# Fitting a nanobody to an acidic and aromatic site on a DUF6980 protein

The target, a DUF6980 domain-containing protein from Eubacteriales, presents acidic side chains, aromatic rings and a β-strand side by side. A binder must accommodate charge, cover nonpolar surface and satisfy backbone hydrogen bonds at once. All structures and effects described here are computed, and none is confirmed by experiment.

Target sequence: MMTFCCEDMKNNINTNCCEHNEKFQCSDSLIYYDLIFDEYGLIVHDGGNSYILIKFCPWCGAELPESKRDKWFEELEQLGYDSPYDKEIPQKYKSDKWYR

Starting nanobody: QVQLVESGGGLVQAGDSLTLSCAASGRTDSIKRMGWFRQHPGKEREFVASIRWSDGSTYYADSVKGRFTISRDDVKNMVYLQMNSLKPEDTAVYYCAADSAYLVRAGFDRYVYWGQGTQVTVSS

Predicted starting complex, target first:
């Protein structure tokens, strides 16, 4: 079960527009959380799926985890994987189990 | 916010060498890693090589190990790909790519900035 720093963060991450199938297409969605990289980002809403990494919650000011994105790629490189789309990457790297 | 421009592609014979260059401009202080990809006709882009900006650590696809060398000039914000012992199977459009410490994309796409590509053709 995900535990967020505050109710405002929880509510925004769980925002679900009835008009859209995807969070990046929902204009009310401001924050994206990626469990695999343990990172929070401010959604850019440029028609794609880009976000700007943030260090603090914009509502309560709590310090957010530092992104594990670089380490995720570096560990896979050390294990000999050229691409994250390689079907052979270990299953733990497809969830938060690689860092918990 | 970052622009990447490749150069140095061309037509060469099997066994020849070629050096590709990539110039980065704009807000280059956000770049943590740059790399080279290539796209064969009718296929998806594939990884070739990358270099971490902070310490110069390199990584290569198995298909190019021992033949290709990635290097950098961190004063000029340049990345190079020295390609030796070229084979017809190296024929592709080669793309320079960079990540960002700041801007990322959802999913497993490491690189957010891409150049226009430069054609390398290796005749037998």

Numbering is sequential along each chain and follows no antibody scheme. Initially, the binder's CDR3 pairs with the target strand at Y51 and L53 and reaches the aromatics F37, W72 and F73, while all three CDRs contact the acidic helix bearing D70, E74 and E77. Each round mutates the reference, the best design so far.

## Round 1: L103G

L103G is predicted to make the binder's hold on the target much looser. In the reference, this CDR3 leucine only grazes target V44, S50, Y51 and I52, yet the variant cannot be placed reliably on the target. Leucine may help shape the loop between the strand-pairing binder residues Y102 and V104.

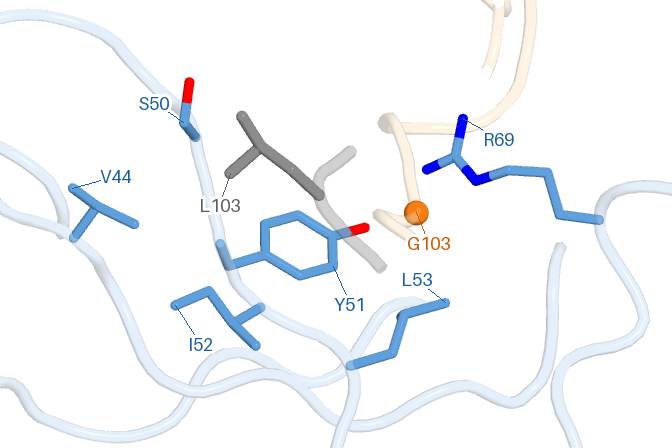
L103G, overlaid on the earlier pose near target S50, Y51 and I52, with the old side chain gray, the new orange and target residues blue. In every panel, a dashed line is a polar contact in that particular model; the description keeps to bonds found in a majority of the models.

## Round 2: G107L and D109T

Together, G107L and D109T likely disfavor complex formation strongly. In CDR3, G107 lies loosely against target D34, F37 and R69, and D109 hydrogen-bonds to target Y85. The variant has no dependable binding geometry, and the two effects cannot be separated here.

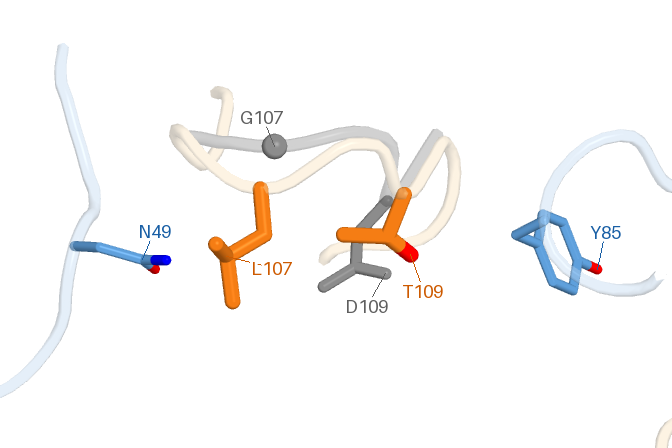
G107L and D109T with target N49 and Y85.

## Round 3: R105S

With R105S, the predicted association is disfavored relative to the reference. Serine keeps this CDR3 position's backbone hydrogen bond to target R69 but gives up arginine's contact with target S50. Binder F108 also leaves target Y85. A small polar side chain may support the loop less well.

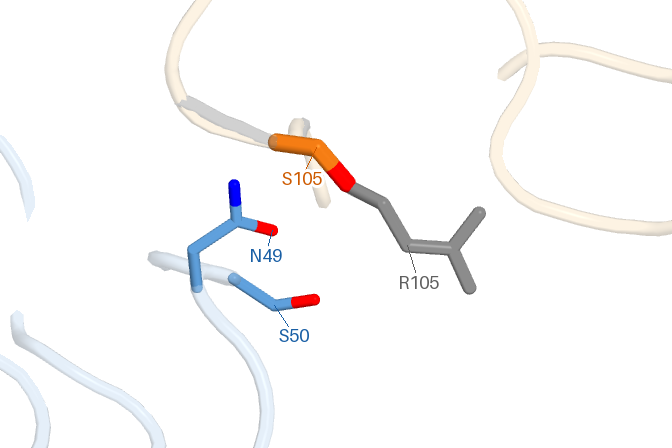
R105S beside target N49 and S50.

## Round 4: S50A and L103I

The interface with S50A and L103I is likely worse than that of the reference. Isoleucine settles against target S50 and I52, but alanine in CDR2 loses serine's faint contact with target E77, and binder Y59 lets go of target D82. The losses may outweigh the closer fit, though neither mutation is isolated.

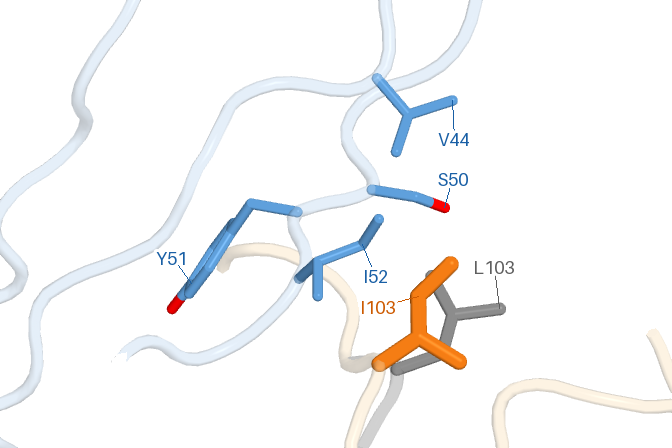
L103I near target V44, S50, Y51 and I52.

## Round 5: G107L

G107L alone is expected to weaken the complex. Position 107 gains a backbone hydrogen bond to target R69, and binder R33 a salt bridge to target E74. However, binder Y59 and A106 lose target D82 and Y32, respectively, suggesting that the added bulk shifts the binder. The larger drop in round 2 implies an additional cost from D109T in that pairing.

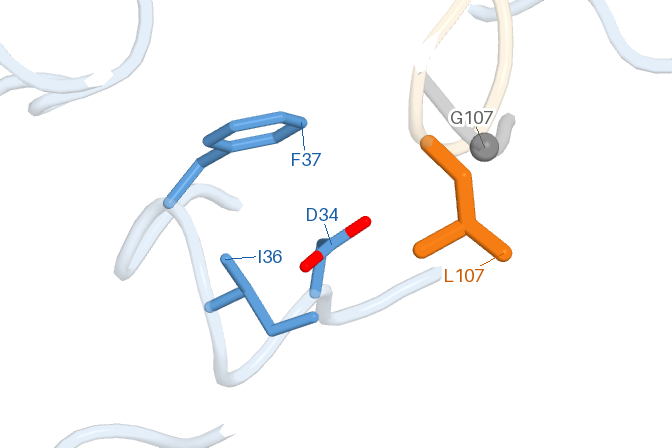
G107L near target D34, I36 and F37.

## Round 6: F108H

By the model's reckoning, the F108H variant is a weaker binder than the reference. This CDR3 ring sits among target I36, F37, W72, P84 and Y85. Histidine keeps all but P84 and adds a backbone hydrogen bond to Y85, while binder Y59 loses target D82. A smaller, more polar ring probably suits this hydrophobic pocket less well.

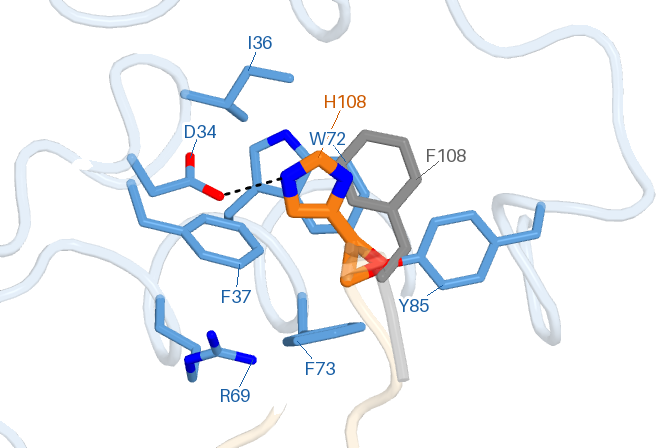
F108H among target I36, F37, W72 and Y85.

## Round 7: D99N and R105I

D99N with R105I is predicted to tighten the binder's hold, and the pair enters the reference. In CDR3, asparagine replaces a like-charge approach to target D70 with a hydrogen bond. Isoleucine loses target S50 but retains the backbone bond to target R69, which binder G107 and D109 now also engage. Binder R33 gains a salt bridge to target E74. Relieved repulsion is a plausible cause, although neither mutation is tested alone.

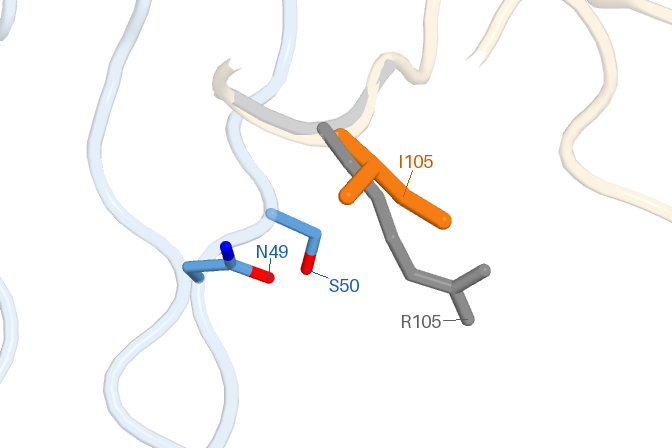
R105I beside target N49 and S50.

## Round 8: V104T and R110F

V104T plus R110F likely disfavors the complex by a wide margin. Threonine preserves valine's contacts with target Y51, L53 and R69 and adds a hydrogen bond to R69. Phenylalanine, also in CDR3, rests against target R69 and F73 but cannot replace arginine's salt bridge to target E77. The lost charge is a reasonable suspect, though threonine may contribute.

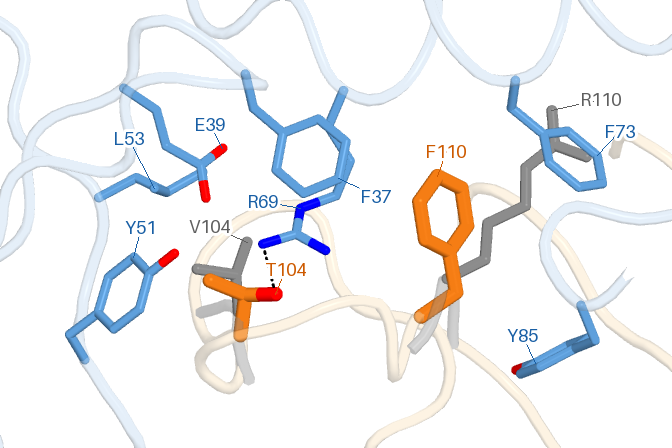
V104T and R110F with target Y51, L53, R69 and F73.

## Round 9: S50N

For the binder carrying S50N, predicted association is favored over the reference, and the mutation is carried forward. The longer CDR2 side chain hydrogen-bonds to target E77, which serine hardly reached. Binder R33 now lies against both target D70 and E74 and adds a salt bridge to D70, while binder K32 and N99 lose their bonds to it. The reorganized polar network apparently fits the helix better.

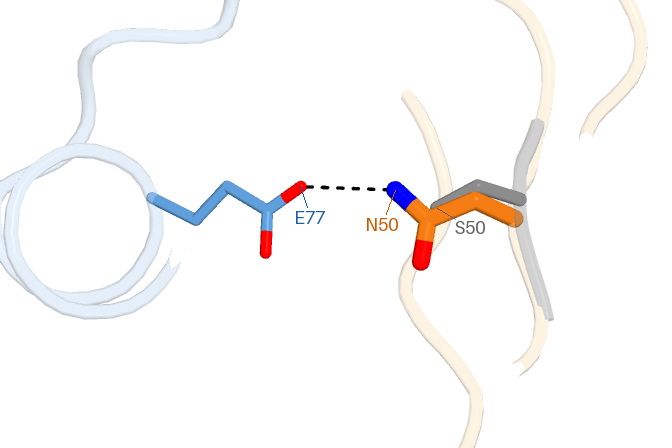
S50N beside target E77.

## Round 10: R110K

The R110K interface is likely far worse than that of the reference, where arginine bridges target D70 and E77. Lysine keeps only the contact with target F73. Binder R33 also loses D70, although K32 regains it. Charge alone thus seems insufficient, and arginine's broad guanidinium group may be needed to span both acids.

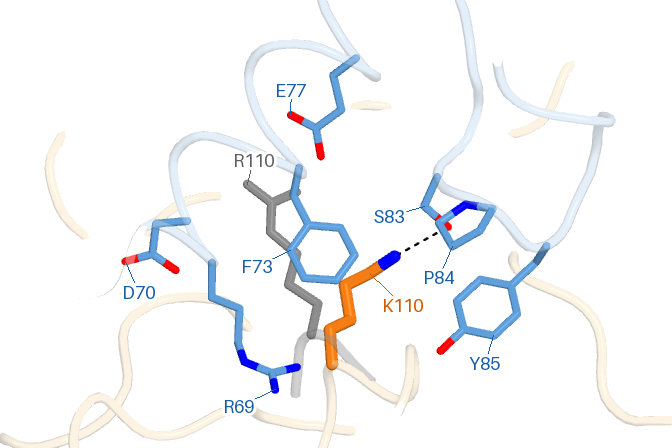
R110K with target D70, F73 and E77.

## Round 11: Y59P and Y102H

Y59P with Y102H is expected to weaken the complex. Proline in CDR2 still touches target E77 but loses tyrosine's hydrogen bonds to the E77 backbone and to target D82, and framework F47 of the binder also leaves D82. Histidine preserves the backbone pairing with target L53. The visible losses point toward Y59P without isolating it.

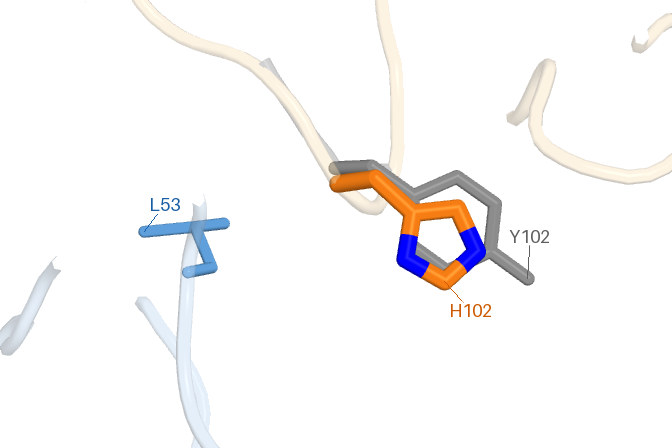
Y102H beside target L53.

## Round 12: A106E and R110M

The model makes the A106E/R110M variant a much weaker binder than the reference. Glutamate in CDR3 keeps target F24 and the backbone bond to target N49, trading other N49 contact for target Y32. Methionine retains target F73 but neither salt bridge. This fits the other substitutions at 110, although adding an acid against an acidic target may also cost.

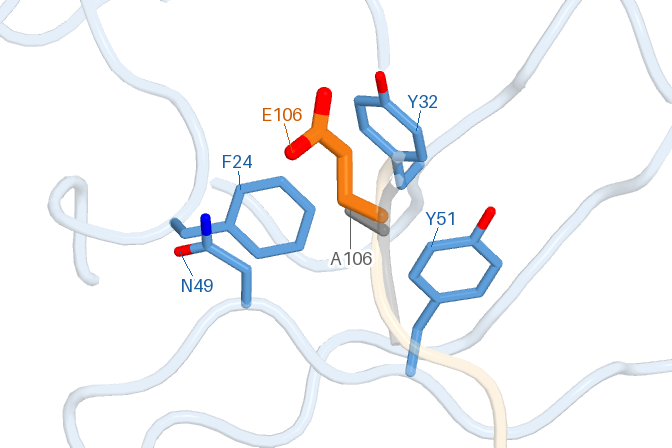
A106E among target F24, Y32, N49 and Y51.

## Round 13: Y102R and A106G

Y102R with A106G loosens the predicted hold. Both positions keep their backbone hydrogen bonds, to target L53 and N49 respectively, but glycine lacks the methyl group that nestles against target F24 and N49. Binder N99 and F108 regain target D70 and P84, evidently without compensating. Either mutation could be responsible.

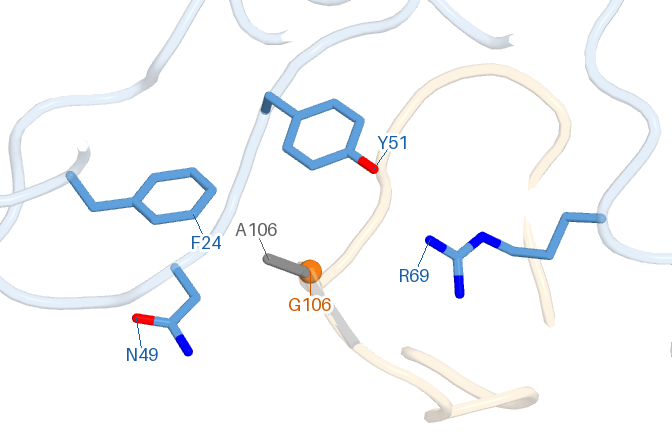
A106G near target F24 and N49.

## Round 14: N99L

N99L likely leaves complex formation about unaffected, so the reference keeps asparagine. By now N99 only brushes target D70. Leucine makes fuller contact there, while binder F47 loses target D82. In this design, position 99 appears to need no hydrogen-bonding side chain.

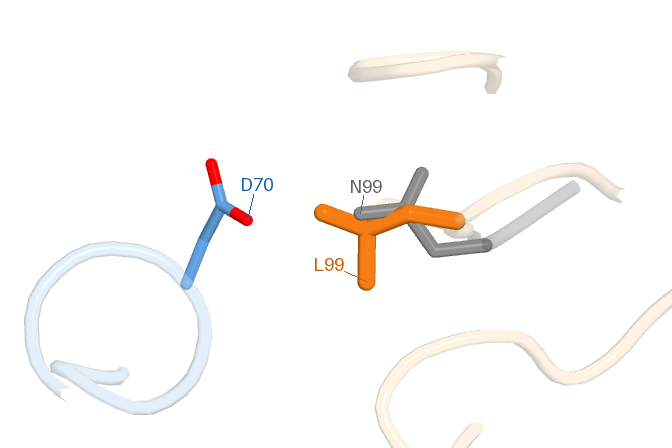
N99L beside target D70.

## Round 15: R33G

With R33G, predicted association is strongly disfavored relative to the reference. This CDR1 arginine lies along target D70 and E74 and forms salt bridges with both. Glycine makes no lasting contact, and binder R110 loses its own bridge to D70, suggesting that the two arginines support one network.

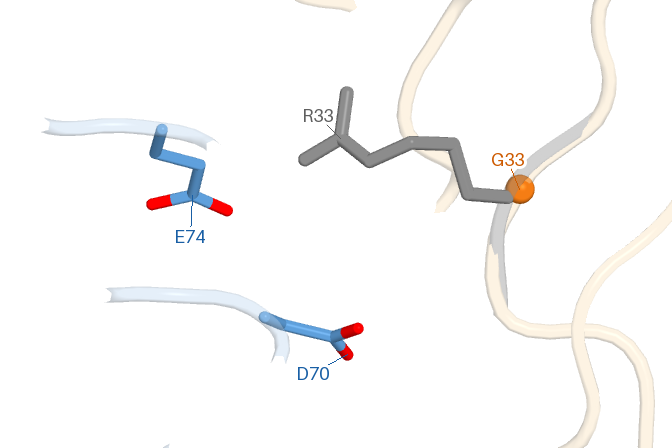
R33G with target D70 and E74.

## Round 16: Y102P and L103F

The interface with Y102P and L103F is likely much worse than that of the reference. Proline keeps the backbone bond to target L53 and rests against I52 and L53, while phenylalanine meets target S50. Binder R33 loosens on target D70, and binder D109 loses its backbone bond to target R69. These modest changes do not readily explain so large a drop.

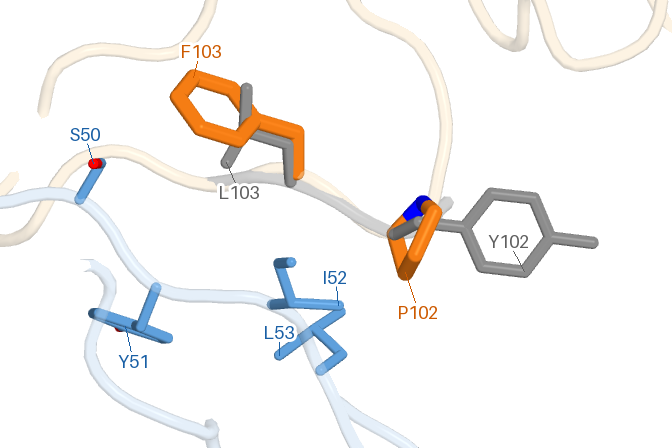
Y102P and L103F along target S50, Y51, I52 and L53.

## Round 17: F108Y

F108Y is expected to leave the complex essentially unchanged, and the reference keeps phenylalanine. Tyrosine retains target I36, F37 and W72 and also reaches P84 and Y85, with no clear benefit. Set against F108H, this suggests that the pocket prefers a six-membered ring and tolerates a hydroxyl.

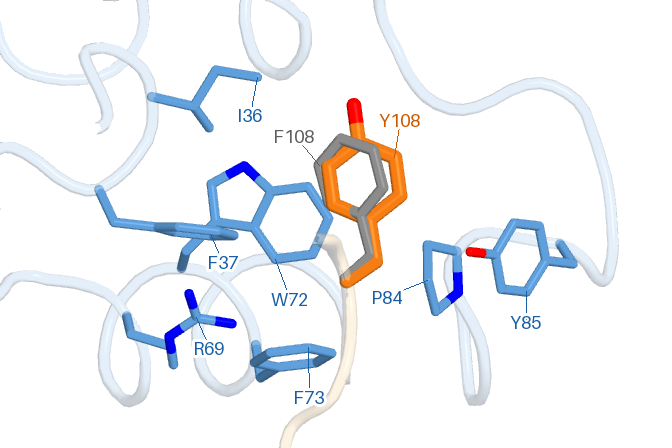
F108Y among target I36, F37, W72, P84 and Y85.

## The resulting design

The best design is that of round 9, carrying S50N, D99N and R105I. Its interface is modelled with confidence, and it is predicted to bind better than the starting nanobody.

Final sequence: QVQLVESGGGLVQAGDSLTLSCAASGRTDSIKRMGWFRQHPGKEREFVANIRWSDGSTYYADSVKGRFTISRDDVKNMVYLQMNSLKPEDTAVYYCAANSAYLVIAGFDRYVYWGQGTQVTVSS

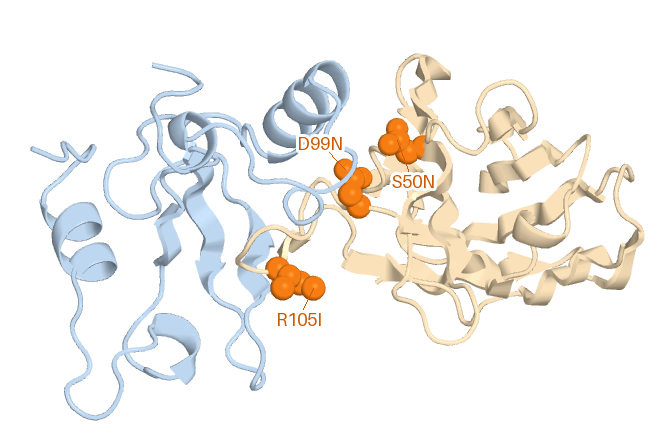
The final complex, with the target pale blue, the binder pale orange and the side chains that differ from the start as orange spheres.

## What the target wants from a binder

Against the target's acidic helix, the predictions favor arginine at binder positions 33 and 110, bridging D70, E74 and E77, and asparagine at 50 to hydrogen-bond with E77. Binder R52 and Y59 complete this face, engaging target E74 and D82. Position 99 accepts neutral asparagine or leucine, and an acid there is probably best avoided.

In CDR3, they favor phenylalanine or tyrosine at 108 against target I36, F37 and W72. The backbone also carries the interface: binder 102, 104 and 106 bond to target L53, Y51 and N49, and binder 107 and 109 to target R69. Leucine at 103 and glycine at 107 appear to suit this arrangement, as may alanine at 106, although it is only varied in pairs.

The changes to avoid are replacing R110, even with lysine, stripping the side chain from 33 or 103, adding bulk at 107, and placing serine at 105 or histidine at 108. Added contacts alone do not ensure better predicted binding, particularly when the salt bridges to the helix are lost.